A minibinder against an Actinomycetes response regulatory domain

The surface covered by the binder was a mostly helical patch on a response regulatory domain-containing protein from Actinomycetes. It combined tryptophans and a leucine with a stretch of polar side chains, bordered by loops carrying both charges. None of these binders was made or tested, and all structures and binding effects are predictions.

Target sequence: MSEMTARILVFSADIDKRHAVVNGVGIRAAKDLPTIEWSEAATPFGTKELVENNDFDLLILDAETTKEGGMSVAQELKNTVEKVPPIIFLTARQQDSWLATWAGAAATISDPLDPIELQETVADLLRKARQ

Starting binder, 79 residues: MKEILKILKAIHNTILGISREVLSAFLDVYDSEEAESEEGRKTMAALMAIFKALHIILRALLKEIERLEREIKKEEENQ

In silico complex, binder last:
């Protein structure tokens, strides 16, 4: 992570979810942290291509339990990329927390998306990366 | 060295395809009513064990592929 910017990718097929994450966290998660350069992906293929071609500090993946959701994307990345950044999963169901843990989540955030929780979670993980 | 790299990439792609099918089968059971049955739990455990074994193979293939790519690039820079 550079001292000037943090690069974060948000994946969801739902544009409203992507915008809720970006707007909820904003351009800076906390005063002591870098500004955020956001990237968005709507598809698993786009997510994988962006991760393969860019150095992200954090991934935020919509963890639907369908074959085209964030869990499948995370496992694909683990099988195809040498180094995967920390992952926050956005989960729709409480029972999916076990699956998110198995997939290697650094954190999970359940619906409905709370902008304070989003911002605090992002800040916590960026601070850990700086240590 | 380039011939071995081509073979390893082909093997990695094949195993990656199998891994995708195994994960797909696991998620089908996970999202079904069968997930809470004894039979469904046994099926999920077996698929997870298979998926983990495939993951180990895929990581080993990826490591060697990346090593060979670095060696080929190094040799090309020395010419």
């Amino acid at each position: 992570m550079s001292e000037m910017t943090a690069r974060i990718l948000v994946f969801s097929a739902d544009i409203d979810k992507r915008h809720a994450v970006v707007n909820g966290v904003g351009i800076r998660a906390a005063k002591d942290l870098p500004t955020i350069e956001w990237s968005e992906a709507a598809t698993p293929f786009g997510t994988k291509e962006l991760v393969e071609n860019n150095d992200f500090d954090l991934l935020i993946l919509d963890a639907e339990t369908t074959k085209e959701g964030g869990m499948s994307v995370a496992q694909e990345l683990k099988n195809t990329v040498e180094k995967v950044p920390p992952i926050i999963f956005l989960t729709a169901r409480q029972q999916d927390s076990w699956l998110a843990t198995w997939a290697g989540a650094a954190a999970t955030i359940s619906d409905p998306l709370d902008p304070i929780e989003l911002q605090e979670t992002v800040a916590d993980l960026l601070r850990k990366a700086r240590q | 060295m380039k011939e071995i790299l081509k073979i390893l990439k082909a093997i990695h792609n094949t195993i990656l395809g199998i891994s995708r099918e195994v994960l797909s089968a696991f998620l089908d059971v996970y999202d079904s009513e069968e997930a809470e049955s004894e039979e469904g739990r046994k099926t999920m455990a077996a698929l997870m064990a298979i998926f983990k074994a495939l993951h180990i193979i895929l990581r080993a293939l990826l490591k060697e592929i990346e090593r060979l790519e670095r060696e080929i690039k190094k040799e090309e820079e020395n010419q």

The binder's first helix ran from target Asn79 and Thr80, past Gln75, to Trp98 and Leu99. Its second helix reached from target Trp102 to the loop at Val81 and Glu82. Each variant was built on and compared with the baseline, the best design at that point.

Computed against the starting baseline, Leu23Phe was positive for binding. On the first helix, leucine had rested against target Gln75 and Trp102. Phenylalanine kept both and also reached Met71 and Ser72, so the ring probably filled the site more completely. Although binder Asp28 lost its salt bridge to target Lys67, the substitution entered the baseline.

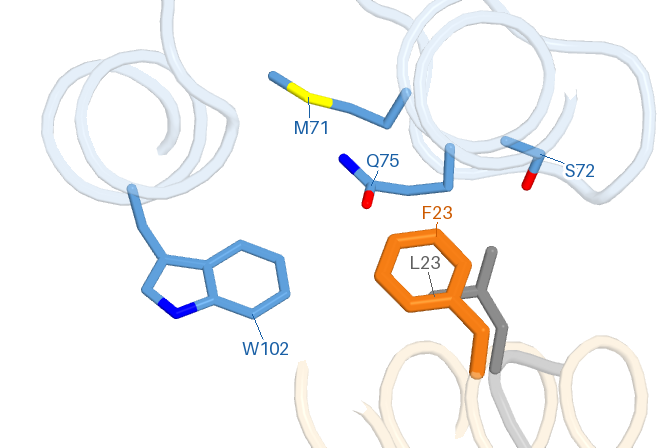
Leu23Phe, with the old side chain in gray, the new one in orange, and target Met71, Ser72, Gln75 and Trp102 in blue. Throughout, dashed lines are the polar contacts of just the one model drawn; the text follows the consensus of the predictions, so the two can differ.

Carrying Leu62His + Glu66Lys, the binder was severely impaired in predicted binding, and the pair was dropped. On the second helix, Leu62 had covered target Thr80 and Val81, while Glu66 lay against the like-charged target Glu82. The variant could not be placed reliably, leaving its contacts and each substitution's share unknown.

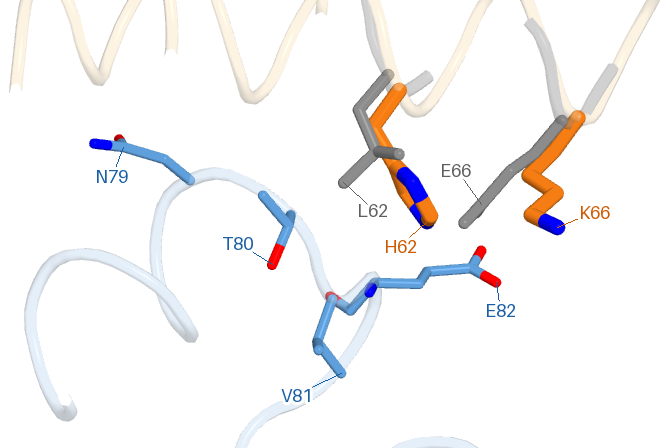
Leu62His + Glu66Lys overlaid on the baseline pose, near target Thr80, Val81 and Glu82.

According to the prediction, Leu62Phe made the binder far worse at holding the target. The ring retained target Thr80 and Val81 and added Glu82, but binder Glu66 no longer packed against that glutamate, and binder Ser19 lost its hydrogen bond to target Asn79. The extra bulk may have disturbed how the helices sat. Leucine stayed.

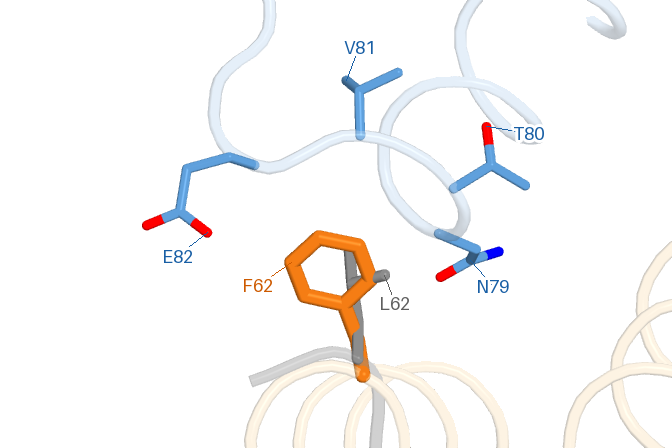
Leu62Phe beside target Asn79, Thr80, Val81 and Glu82.

In the model, Phe26Tyr + Arg59Trp rendered the binder much less sticky toward the target and was set aside. Binder Phe26 had leaned on target Leu99, and binder Arg59 had hydrogen bonded to the target backbone at Lys78, Val81 and Glu82. Tryptophan could hardly reproduce that network, but the variant gave no dependable structure, and the two effects were not separable.

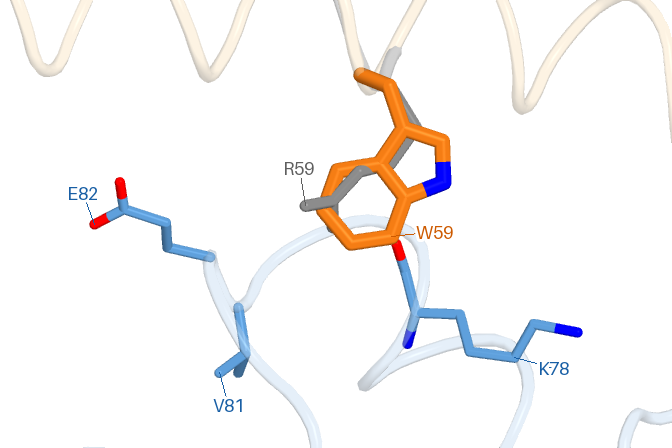
Arg59Trp overlaid on the baseline pose, near target Lys78, Val81 and Glu82.

For predicted binding, Leu16His + Ser19Thr was strongly detrimental. On the first helix, Leu16 had touched target Thr80, and Ser19 had hydrogen bonded to target Asn79. The variant's placement was uncertain. Added polarity at the first site or added bulk at the second could have been responsible, and neither substitution was kept.

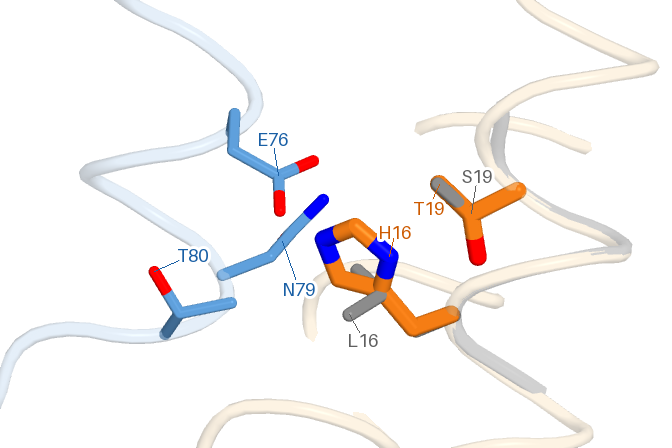
Leu16His + Ser19Thr overlaid on the baseline pose, near target Glu76, Asn79 and Thr80.

Computed against the baseline, Leu62His alone was sharply negative for binding, with no trustworthy complex. It was therefore sufficient to account for the earlier result with Glu66Lys. Since both rings fared badly, target Thr80 and Val81 appeared to suit the smaller, aliphatic leucine, which was retained.

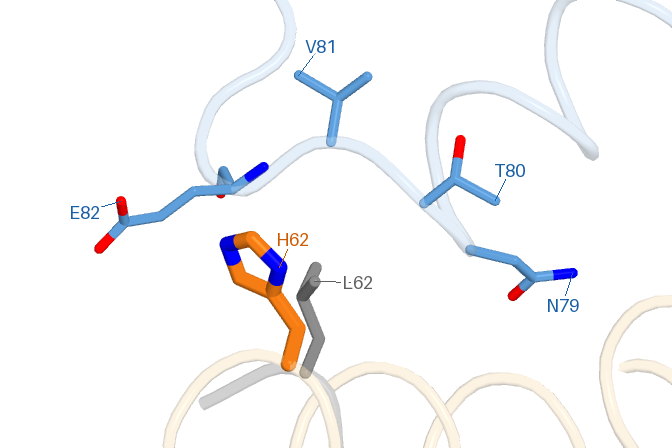
Leu62His overlaid on the baseline pose, near target Thr80 and Val81.

With Tyr30His + Arg59Gln, the binder was greatly impaired in modelled binding, and the baseline stood. On the first helix, Tyr30 had packed against target Thr65, Trp98 and Leu99 and hydrogen bonded to Asp96 and the Gln95 backbone. Both replacements were shorter and may have fallen short of their partners, though no reliable pose was available to check this.

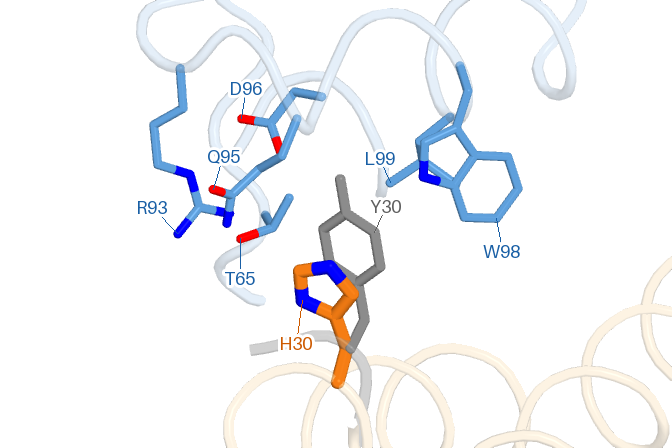
Tyr30His overlaid on the baseline pose, near target Gln95, Asp96, Trp98 and Leu99.

The prediction was that Tyr30His alone made the binder worse at holding the target. Histidine still met target Trp98 and Leu99 but lost Thr65 and both hydrogen bonds, and binder Asp31 let go of target Thr65 and Arg93. Contacts regained by binder Leu27 and Asp28 around target Lys67 evidently did not compensate. Tyrosine stayed, its advantage probably lying in the reach of its hydroxyl.

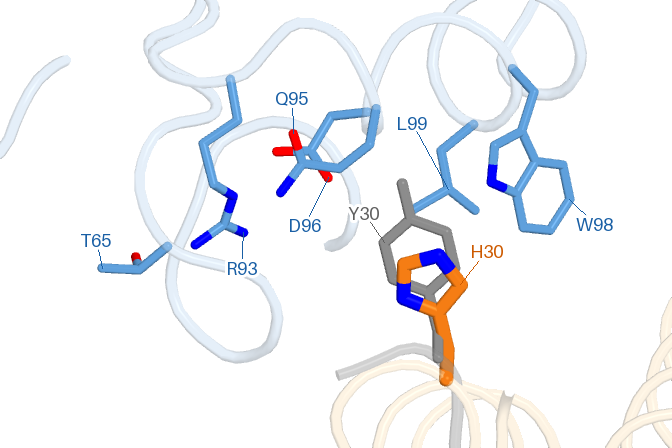
Tyr30His among target Thr65, Arg93, Gln95, Asp96, Trp98 and Leu99.

As modelled, Asp31Gln left the binder about as sticky as before. Aspartate had made a hydrogen bond to target Thr65 and a salt bridge to Arg93. Glutamine gave up the bridge but added packing and a backbone hydrogen bond at Thr65, while binder Tyr30 lost its bond to target Gln95. Gains and losses seemed to cancel, and the baseline was unchanged.

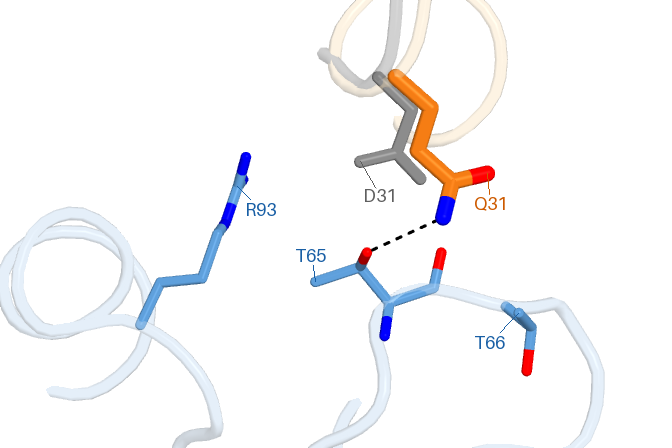
Asp31Gln beside target Thr65, Thr66 and Arg93.

For binding to the target, Arg59Lys was predicted to be highly detrimental. Arginine had bonded to the backbone of target Lys78, Val81 and Glu82, whereas lysine reached only Lys78. Charge was conserved, which suggested that this helix end and loop needed the spread of hydrogen bond donors in arginine's guanidinium group. Arginine remained.

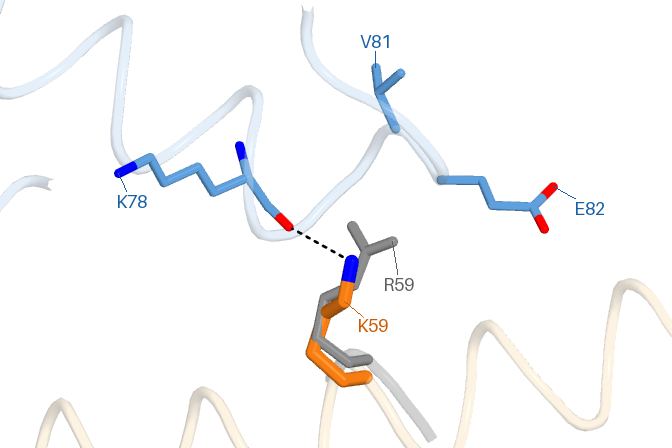
Arg59Lys beside target Lys78, Val81 and Glu82.

Relative to the baseline, Ser19Thr alone was computed as strongly negative for binding and was not kept. Threonine still had a hydroxyl like the one that had bonded to target Asn79, so its extra methyl may have crowded the site or strained the helix. No credible pose emerged to settle the matter.

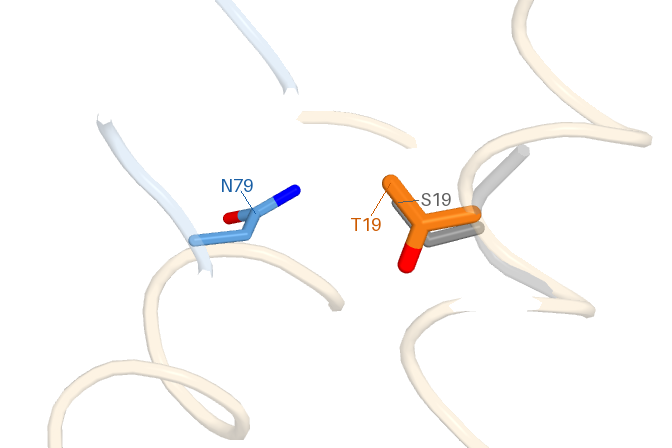
Ser19Thr overlaid on the baseline pose, near target Asn79.

Carrying His55Phe, the binder was heavily impaired in expected binding and had no well-defined placement. On the second helix, histidine had lain against target Lys78 and hydrogen bonded to Asn79. Phenylalanine lacked the ring nitrogens for that bond, a plausible cause of the loss. Histidine was retained.

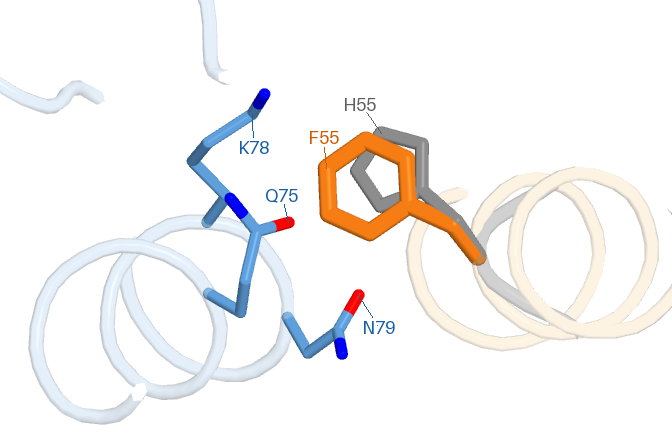
His55Phe overlaid on the baseline pose, near target Gln75, Lys78 and Asn79.

According to the prediction, Arg20Lys made the binder much worse at holding the target. On the first helix, arginine had formed a salt bridge with target Glu76 despite the nearby positive charge of target Lys48. The new contacts could not be established, but charge alone apparently did not replace arginine's reach and geometry. The variant was dropped.

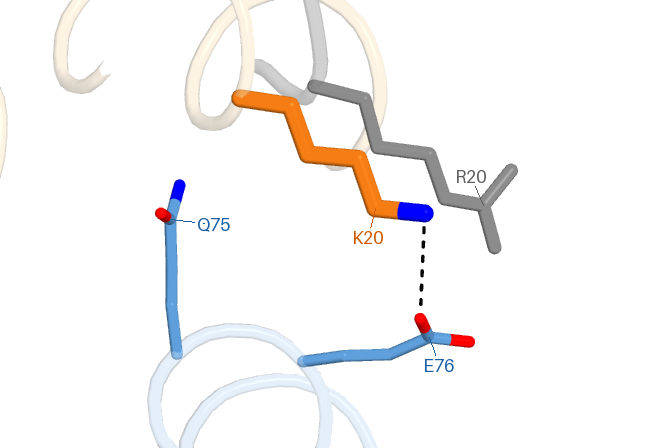
Arg20Lys beside target Gln75 and Glu76.

In the model, Phe51Thr rendered the binder stickier toward the target, and it joined the baseline. On the second helix, phenylalanine had pressed against target Gln75 and Trp102. Threonine only grazed Gln75, and binder Met48 lost contact with target Trp98. These contacts did not explain the gain, although relief of crowding near binder Phe23 was one possibility.

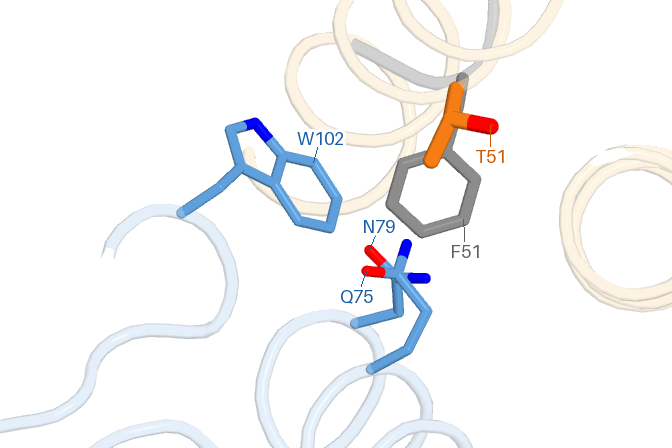
Phe51Thr beside target Gln75, Asn79 and Trp102.

For modelled binding, Lys52Pro was detrimental and was not carried forward. Proline touched target Trp102 as lysine had. Binder Ser24 and Met48 gained contacts with target Lys67 and Trp98, respectively, but binder Leu62 came away from target Thr80 and Val81. Lacking a backbone amide hydrogen, proline may have distorted the second helix.

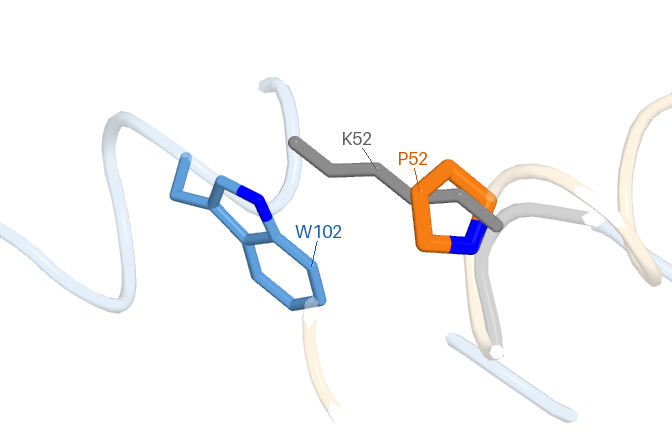
Lys52Pro beside target Trp102.

Computed against the same baseline, Lys52Asp was positive for binding and was adopted. Aspartate preserved the packing against target Trp102 and added a hydrogen bond, presumably by accepting from the indole NH, which lysine's side chain could not do. Binder Met48 also regained target Trp98.

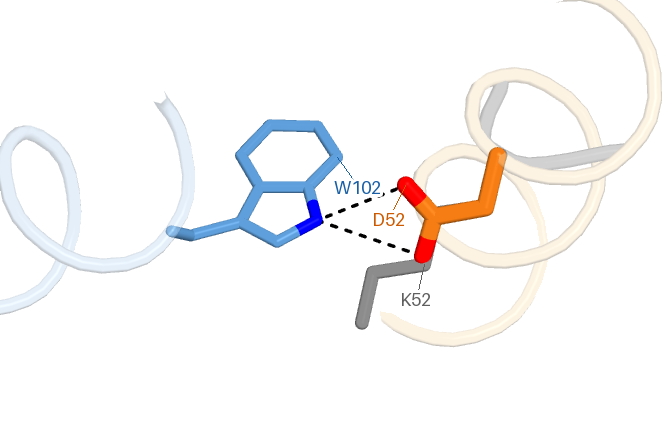
Lys52Asp beside target Trp102.

Carrying Asp31Asn + Glu66Lys, the binder was improved in predicted binding, and both substitutions were kept. Asn31 lost the salt bridge to target Arg93 but kept a hydrogen bond to Thr65 and added one to its backbone. Lys66 lay against target Glu82 without the former like-charge pairing, while binder Phe26 lost contact with target Trp102. Reduced repulsion was a plausible explanation, but neither substitution was examined alone.

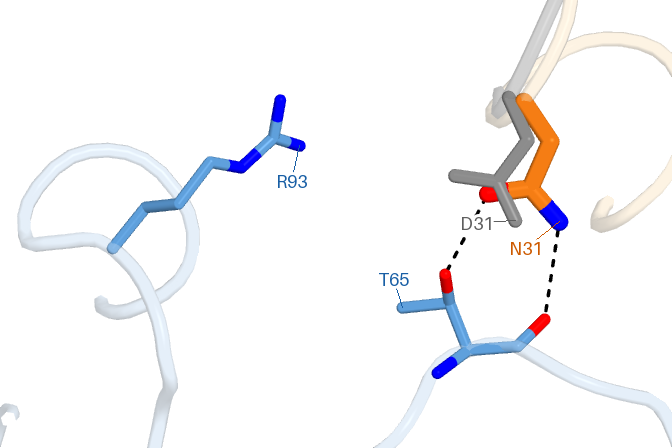
Asp31Asn beside target Thr65 and Arg93.

The best design overall carried Leu23Phe + Asp31Asn + Phe51Thr + Lys52Asp + Glu66Lys. It ranked far above the start in predicted binding, with a confidently modelled interface.

Its sequence: MKEILKILKAIHNTILGISREVFSAFLDVYNSEEAESEEGRKTMAALMAITDALHIILRALLKEIKRLEREIKKEEENQ

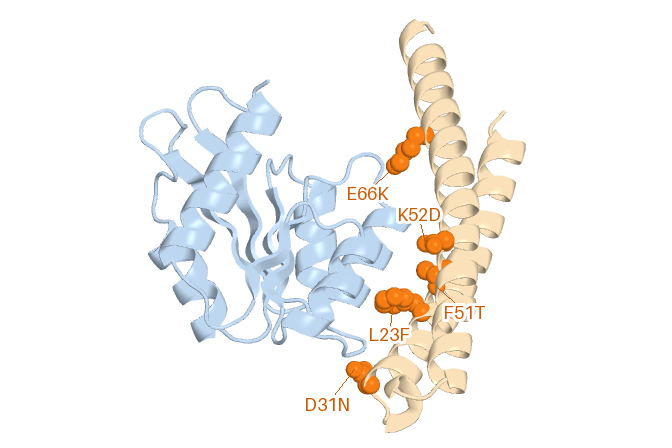
The whole complex, with the target in pale blue, the binder in pale orange and the side chains that differ from the start as orange spheres.

Taken together, the predictions favored closely matched side chains along the target stretch from Glu76 to Glu82. On the binder, these were arginine at 20 for the salt bridge, arginine at 59 for the target backbone, a hydrogen-bonding histidine at 55 and an aliphatic leucine at 62. Serine was preferred at 19, perhaps for its small size, since its hydrogen bond was absent from the best design.

Around the target's tryptophans, the predictions favored a binder with phenylalanine at 23 for broad packing, tyrosine at 30 to pack and reach target Asp96, a small threonine at 51 and a hydrogen-bond-accepting aspartate at 52. At the edges, binder position 31 tolerated an amide facing target Thr65, and asparagine there was favored jointly with lysine at 66 facing target Glu82. They argued against rings at binder position 62, lysine in place of arginine at 20 or 59, threonine at 19, histidine at 30, phenylalanine at 55 and proline within the helix at 52.